Researcher: A tryptophan stands out on a helix at this site on the target, the serine/threonine-protein kinase PknE from Clavibacter michiganensis. The binder is a 70-residue miniprotein.

Target: MQIGDGDKVVDIYLDAMCPHCREFEETSLSALLSDAAAGRAEIRVHPVAILDRLSSGSRYSTRAAADVVDVAVHHPDSVGSFLETLFAHQPEEGGSGLTDAQLGDLVRDATGEAASERGERAAYRMWVESRTAMATTGPLAETEDIPRLQGVPTVLVDGELYEGAGADGPAFSDFYSAY

Starting binder: VEVVDFPSGGPLTAAEKAEGRRKFQEYLARAREIVDAHPDATEEEAEELVADISREFFEKNPGYDPFIQP

Predicted complex (target, then binder):
């Protein structure tokens, strides 16, 4: 998902079940979206589903990622708002996550419109499964720093891996401002 | 076997973005059509119906990403 058209390119791989992805959204995404709106950045959001094992067979990572695709396709200006509310309702590990109806409520809250019908929803879910498989197989087109997606969040600034995501590394704002 | 995206390393042209969007809209239209023909399908069954269409799409469009294209 591409937001903005600025020269600084940020790629963000995220999973709706990932606590560190929630932390990244809460601490960093708003500033990135502001830079995109100011014409300084192009933000590419890659919703993936590598954590479905944490939702007790409900495939929450897949279902939530597919709804990000839906919002990106039909309501691109609402993607930031949807990600915010999605992560604000992040399920606990081991539960079944939000139902399709509850996810649809979050889409409506962010966009003012209903989520897409079953046919498109199925297509988005199959898209997410394919993109997740391609990312975890590699190579990643956006970088040579890692051979494949190895975890989430994975954040690239102009193709360079931010090594602090989910760890005691440097703050993202410090890394980002160096580019 | 390496999956190859569209030419990488730079901004896509407007024409490349428009072609990617068109291909993705065709994929969505095919998925809507087959699922609508099976109104009693469960969510899992709907995904199974789309699986062949999805496989065909990615075979013809290796590395396609609507988040980069459209």

Modeller: That is the target's W127, met by the binder's F24, F57, F58 and P66, among others. All structures and outcomes here are computed, not measured.

Researcher: The first round makes the binder swap V4K. Does it loosen the hold?

Modeller: No, the predicted hold is firmer, so V4K stays. Neither valine nor lysine at this loop position touches the target steadily. Elsewhere, binder E47 gains packing on target M126, while binder E43 loses a salt bridge to target R125. The contacts don't explain the gain.

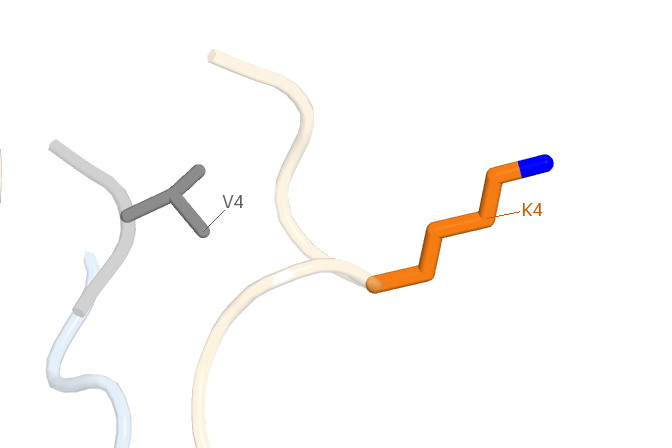
V4K, with no target residue near enough to draw; close-ups show old side chains gray, new ones orange and target residues blue. Here and below, any dashes link polar atoms that lie close in one sampled model; the text counts only contacts that most of the models share.

Researcher: True or false: K17W+A31R weakens the best design so far.

Modeller: True, it is predicted to bind far more weakly, with no reliable placement on the target. Both positions are in the first helix, where K17 pairs with target E42 and A31 rests against target A123. Tryptophan cannot form that salt bridge and arginine may not fit, so either could be responsible.

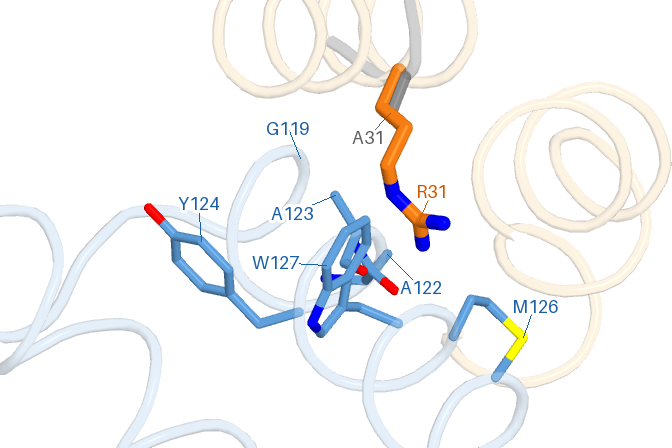
A31R laid onto the earlier pose, near target A122, A123, Y124 and W127.

Researcher: What is the net effect of F24I+A46L?

Modeller: A large predicted loss, again without a trustworthy pose. F24, in the first helix, lies against target V73, Y124 and W127, a hydrophobic patch that isoleucine may cover poorly. A46, in the second, only grazes target R118 and A122, and leucine might crowd them.

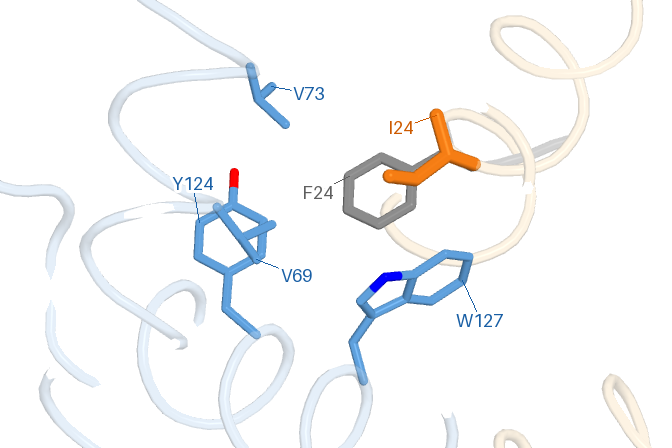
F24I with target V69, V73, Y124 and W127.

Researcher: What does D65F+Q69V do to binding?

Modeller: It strengthens predicted binding, and both swaps are kept. In the binder's tail, D65 forms a salt bridge with target R131. Phenylalanine gives that up but lies against target H46, W127 and R131, plausibly a good use of a flat ring. Binder position 69 skims target Q2 either way, while neighbouring I68 gains packing on target M1 and a backbone hydrogen bond with Q2. Neither swap can claim the credit alone.

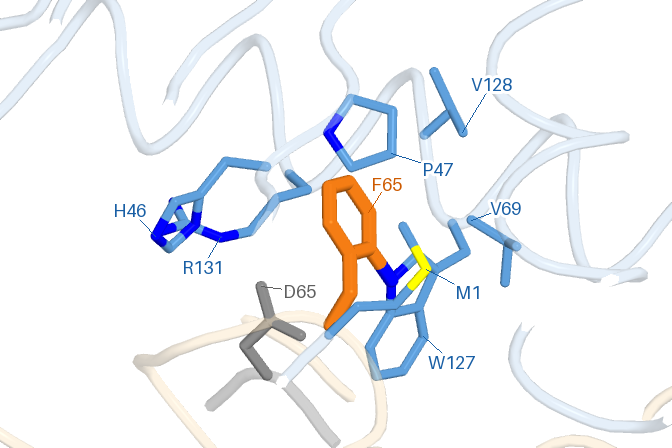
D65F with target H46, W127 and R131.

Researcher: Identify the impact of E47S+F65T.

Modeller: Predicted binding strength decreases. E47, in the second helix, forms salt bridges with target R59 and R125, whereas short, neutral serine only touches target M126. Threonine at 65 trades the ring's contacts for target E142. Either loss could matter.

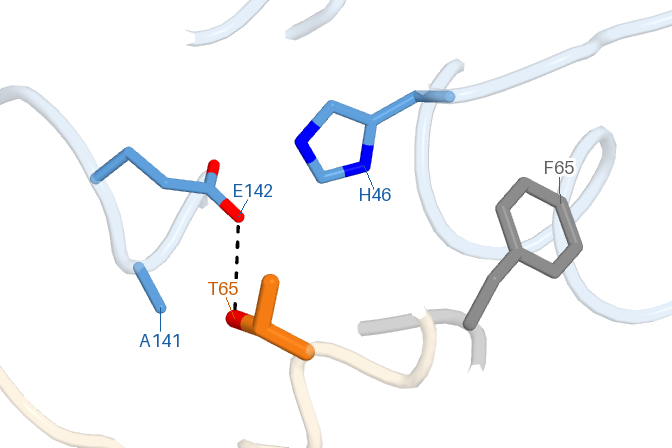
F65T with target H46, A141 and E142.

Researcher: Does V3L reduce the hold?

Modeller: No, the modelled hold is essentially unaffected, so valine stays. Neither side chain at this end of the binder makes lasting contact with the target.

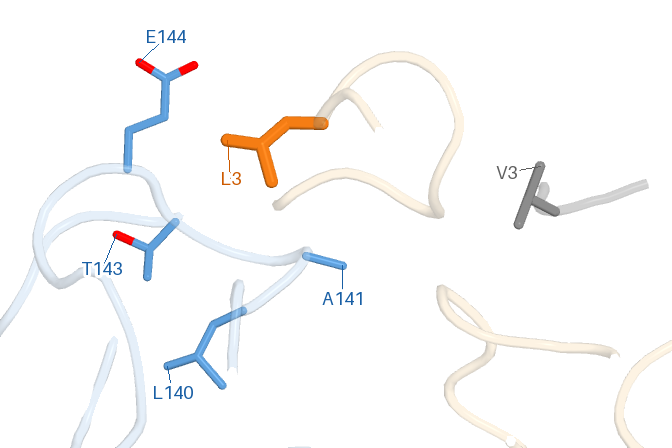
V3L with target L140, A141, T143 and E144.

Researcher: True or false: A31L+G63Y makes a weaker binder.

Modeller: True, far weaker in the prediction. Leucine reaches target E120 as well as A123, and tyrosine in the loop settles on target M134, which glycine only brushes. But the binder shifts: its F24 leaves target W127, and its Y27 loses a hydrogen bond to the backbone of target A123. The added bulk may lever it out of position.

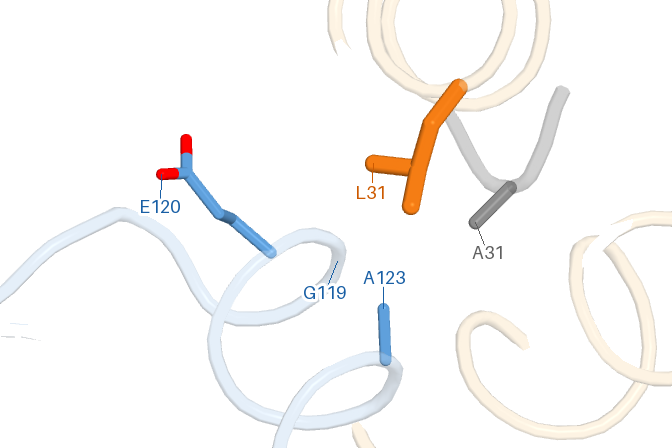
A31L with target G119, E120 and A123.

Researcher: What is the net effect of Y64F?

Modeller: No net effect is predicted, and tyrosine stays. Both rings merely graze target R131 from the binder's tail, so the hydroxyl seems to add little.

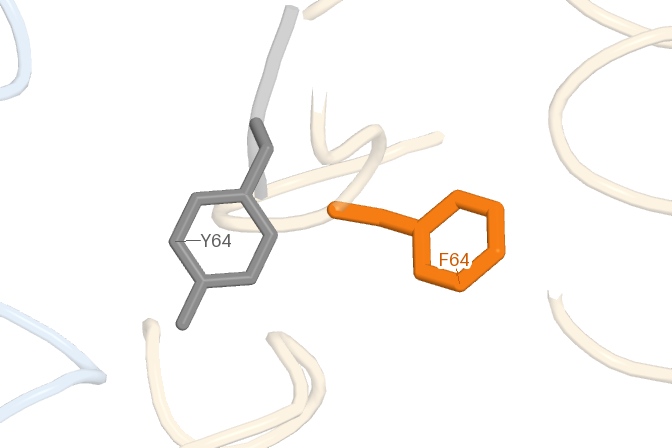
Y64F, with no target residue near enough to draw.

Researcher: What does G9Y do?

Modeller: Predicted binding holds steady, so it is not adopted. Glycine in the opening loop hardly meets the target, while tyrosine leans on target E142 and T143. Binder I68 meanwhile loses its contacts with target M1 and Q2, perhaps offsetting that.

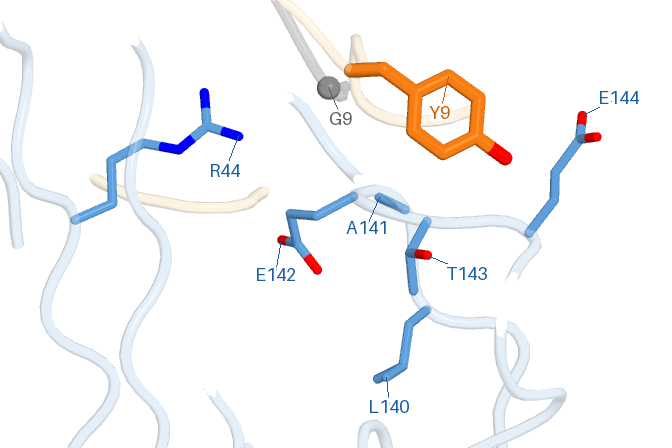
G9Y with target R44, E142 and T143.

Researcher: Identify the impact of E47S+P66I.

Modeller: Computed binding strength decreases. Serine again forfeits the salt bridges to target R59 and R125. In the tail, P66 rests on target W127, whereas isoleucine meets target R44 instead. Two losses sharing E47S suggest that the charge matters, without isolating it.

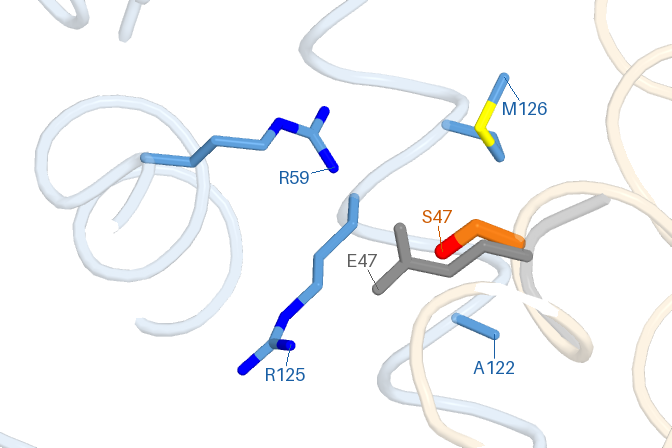
E47S with target R59, A122, R125 and M126.

Researcher: Does V35Y reduce the hold?

Modeller: Yes, the predicted hold is reduced. Valine, late in the first helix, sits against target R118 and G119, but tyrosine keeps only G119. Binder A31 also loses its packing on target A123, and binder E43 its salt bridge to target R121. The ring is probably too large where the two proteins approach so closely.

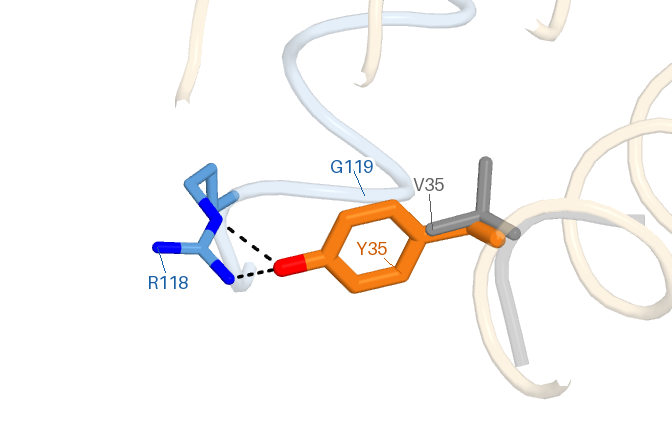
V35Y with target R118 and G119.

Researcher: True or false: F6L+F58V weakens the binder.

Modeller: False, it is predicted to bind more strongly, and both swaps carry forward. In the opening loop, F6 has no lasting contact and leucine just brushes target P139. In the second helix, valine at 58 gives up target W127 but keeps S130, R131 and M134. Binder P62 now touches target M134 and hydrogen-bonds through its backbone to R131. The smaller side chain may let that loop settle closer, though F6L could contribute.

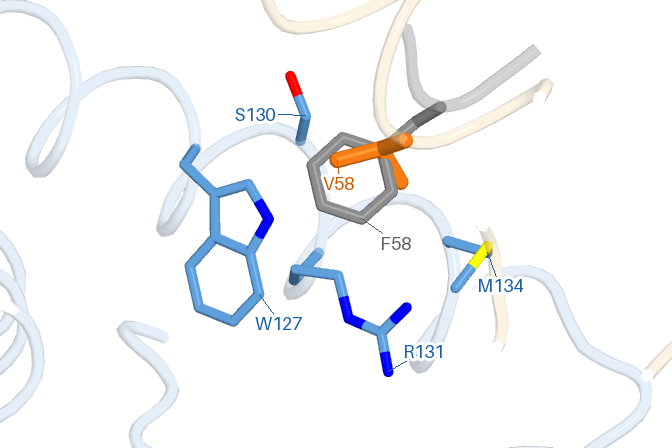
F58V with target W127, S130, R131 and M134.

Researcher: What is the net effect of V3L on this new background?

Modeller: No appreciable change is predicted. Leucine now reaches target P139, where valine has no steady partner, but this peripheral contact seems to matter little. Valine stays.

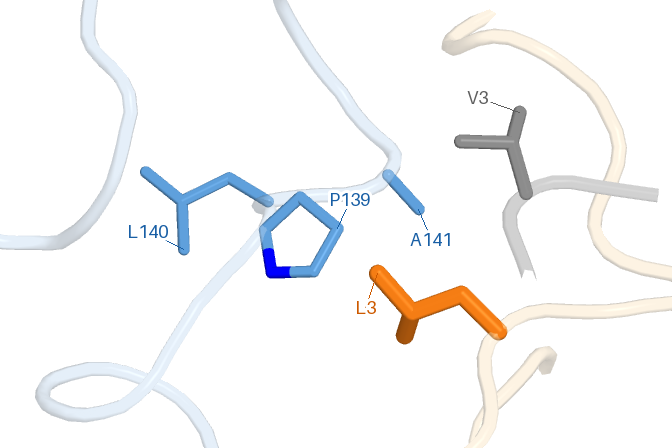
V3L with target P139, L140 and A141.

Researcher: What does V58L do?

Modeller: It weakens predicted binding. Leucine keeps valine's contacts and regains target W127, but binder P62 loses its hold on target R131 and M134. With phenylalanine, leucine and valine compared, the simplest inference is that this position suits a compact side chain that leaves room for the loop.

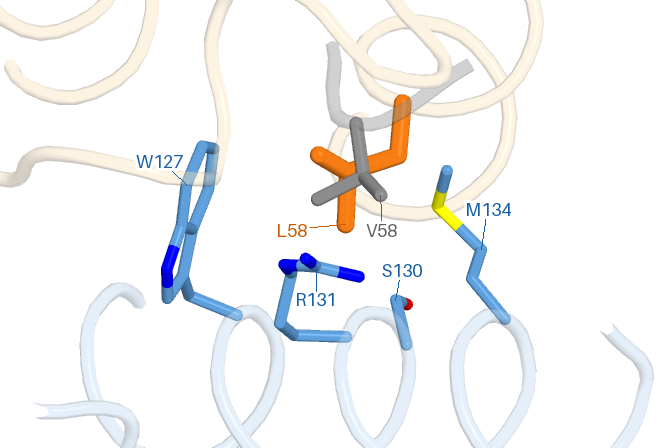
V58L with target W127, S130, R131 and M134.

Researcher: Identify the impact of L28R+E47Y.

Modeller: Predicted binding strength falls sharply. L28, in the first helix, lies on target Y124, and arginine adds hydrogen bonds to that residue and target H74. Tyrosine at 47 touches target R59 and R125 and hydrogen-bonds to E129, but cannot form glutamate's salt bridges. The new bonds may not repay the lost charge pairing or the cost of putting arginine on a hydrophobic patch.

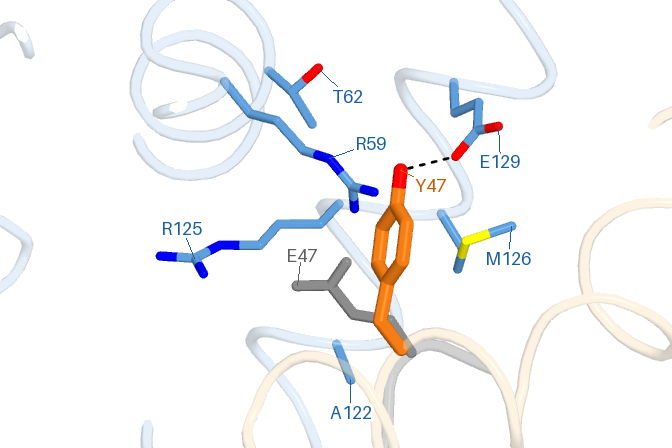
E47Y with target R59, R125, M126 and E129.

Researcher: Does H38Y reduce the hold?

Modeller: No, the modelled hold barely moves, and histidine stays. This residue between the helices hydrogen-bonds to target R118 through its backbone, which tyrosine does equally well.

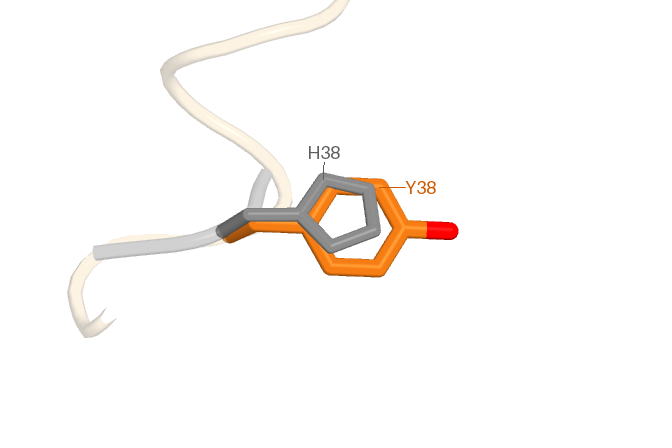
H38Y, with no target residue near enough to draw.

Researcher: True or false: G10S+E43D weakens the binder.

Modeller: False; predicted binding barely shifts, so neither is kept. Serine preserves the opening loop's backbone hydrogen bond to target R44. Aspartate in the second helix preserves the salt bridge to target R121, though it sits near the like charge of target D100.

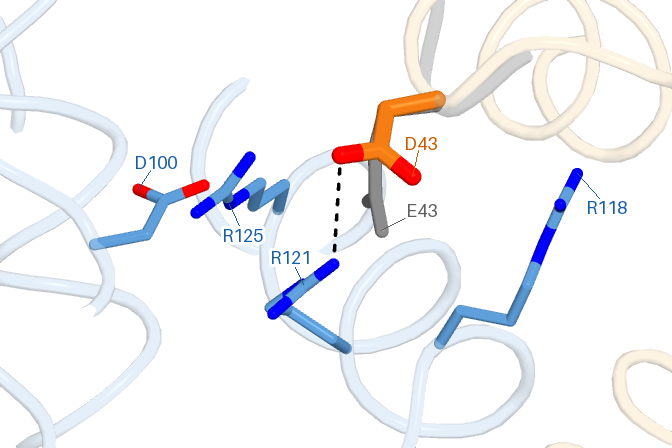
E43D with target D100, R118, R121 and R125.

Researcher: Which design is best overall?

Modeller: The one carrying V4K+F6L+F58V+D65F+Q69V. It is predicted to bind far better than the start, with a confidently modelled interface.

Final binder: VEVKDLPSGGPLTAAEKAEGRRKFQEYLARAREIVDAHPDATEEEAEELVADISREFVEKNPGYFPFIVP

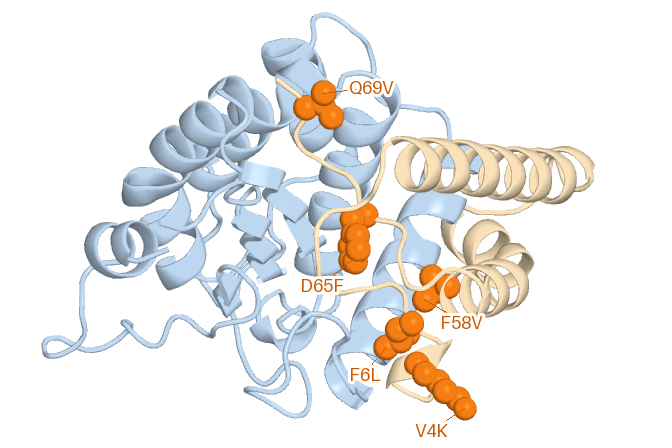
The final complex, with the target pale blue, the binder pale orange and side chains that differ from the start as orange spheres.

Researcher: What does this target want from a binder?

Modeller: The predictions favor hydrophobic cover for target Y124 and W127, supplied by binder F24, Y27, L28, F57 and P66, and a ring at binder 65 against target H46 and R131. They favor compact side chains at binder 31, 35 and 58. Charges should complement the target: acids at binder 43 and 47 for its arginines, and binder K17 and R32 for its E42 and E120. Many of these preferences rest on paired swaps or unchanged contacts, so they remain inferences.

Binder positions 3, 9, 38 and 64 tolerate the replacements tried. Avoid removing the charge at 47 or adding bulk where the helices meet closely, since an extra contact there can come at the expense of its neighbours' fit.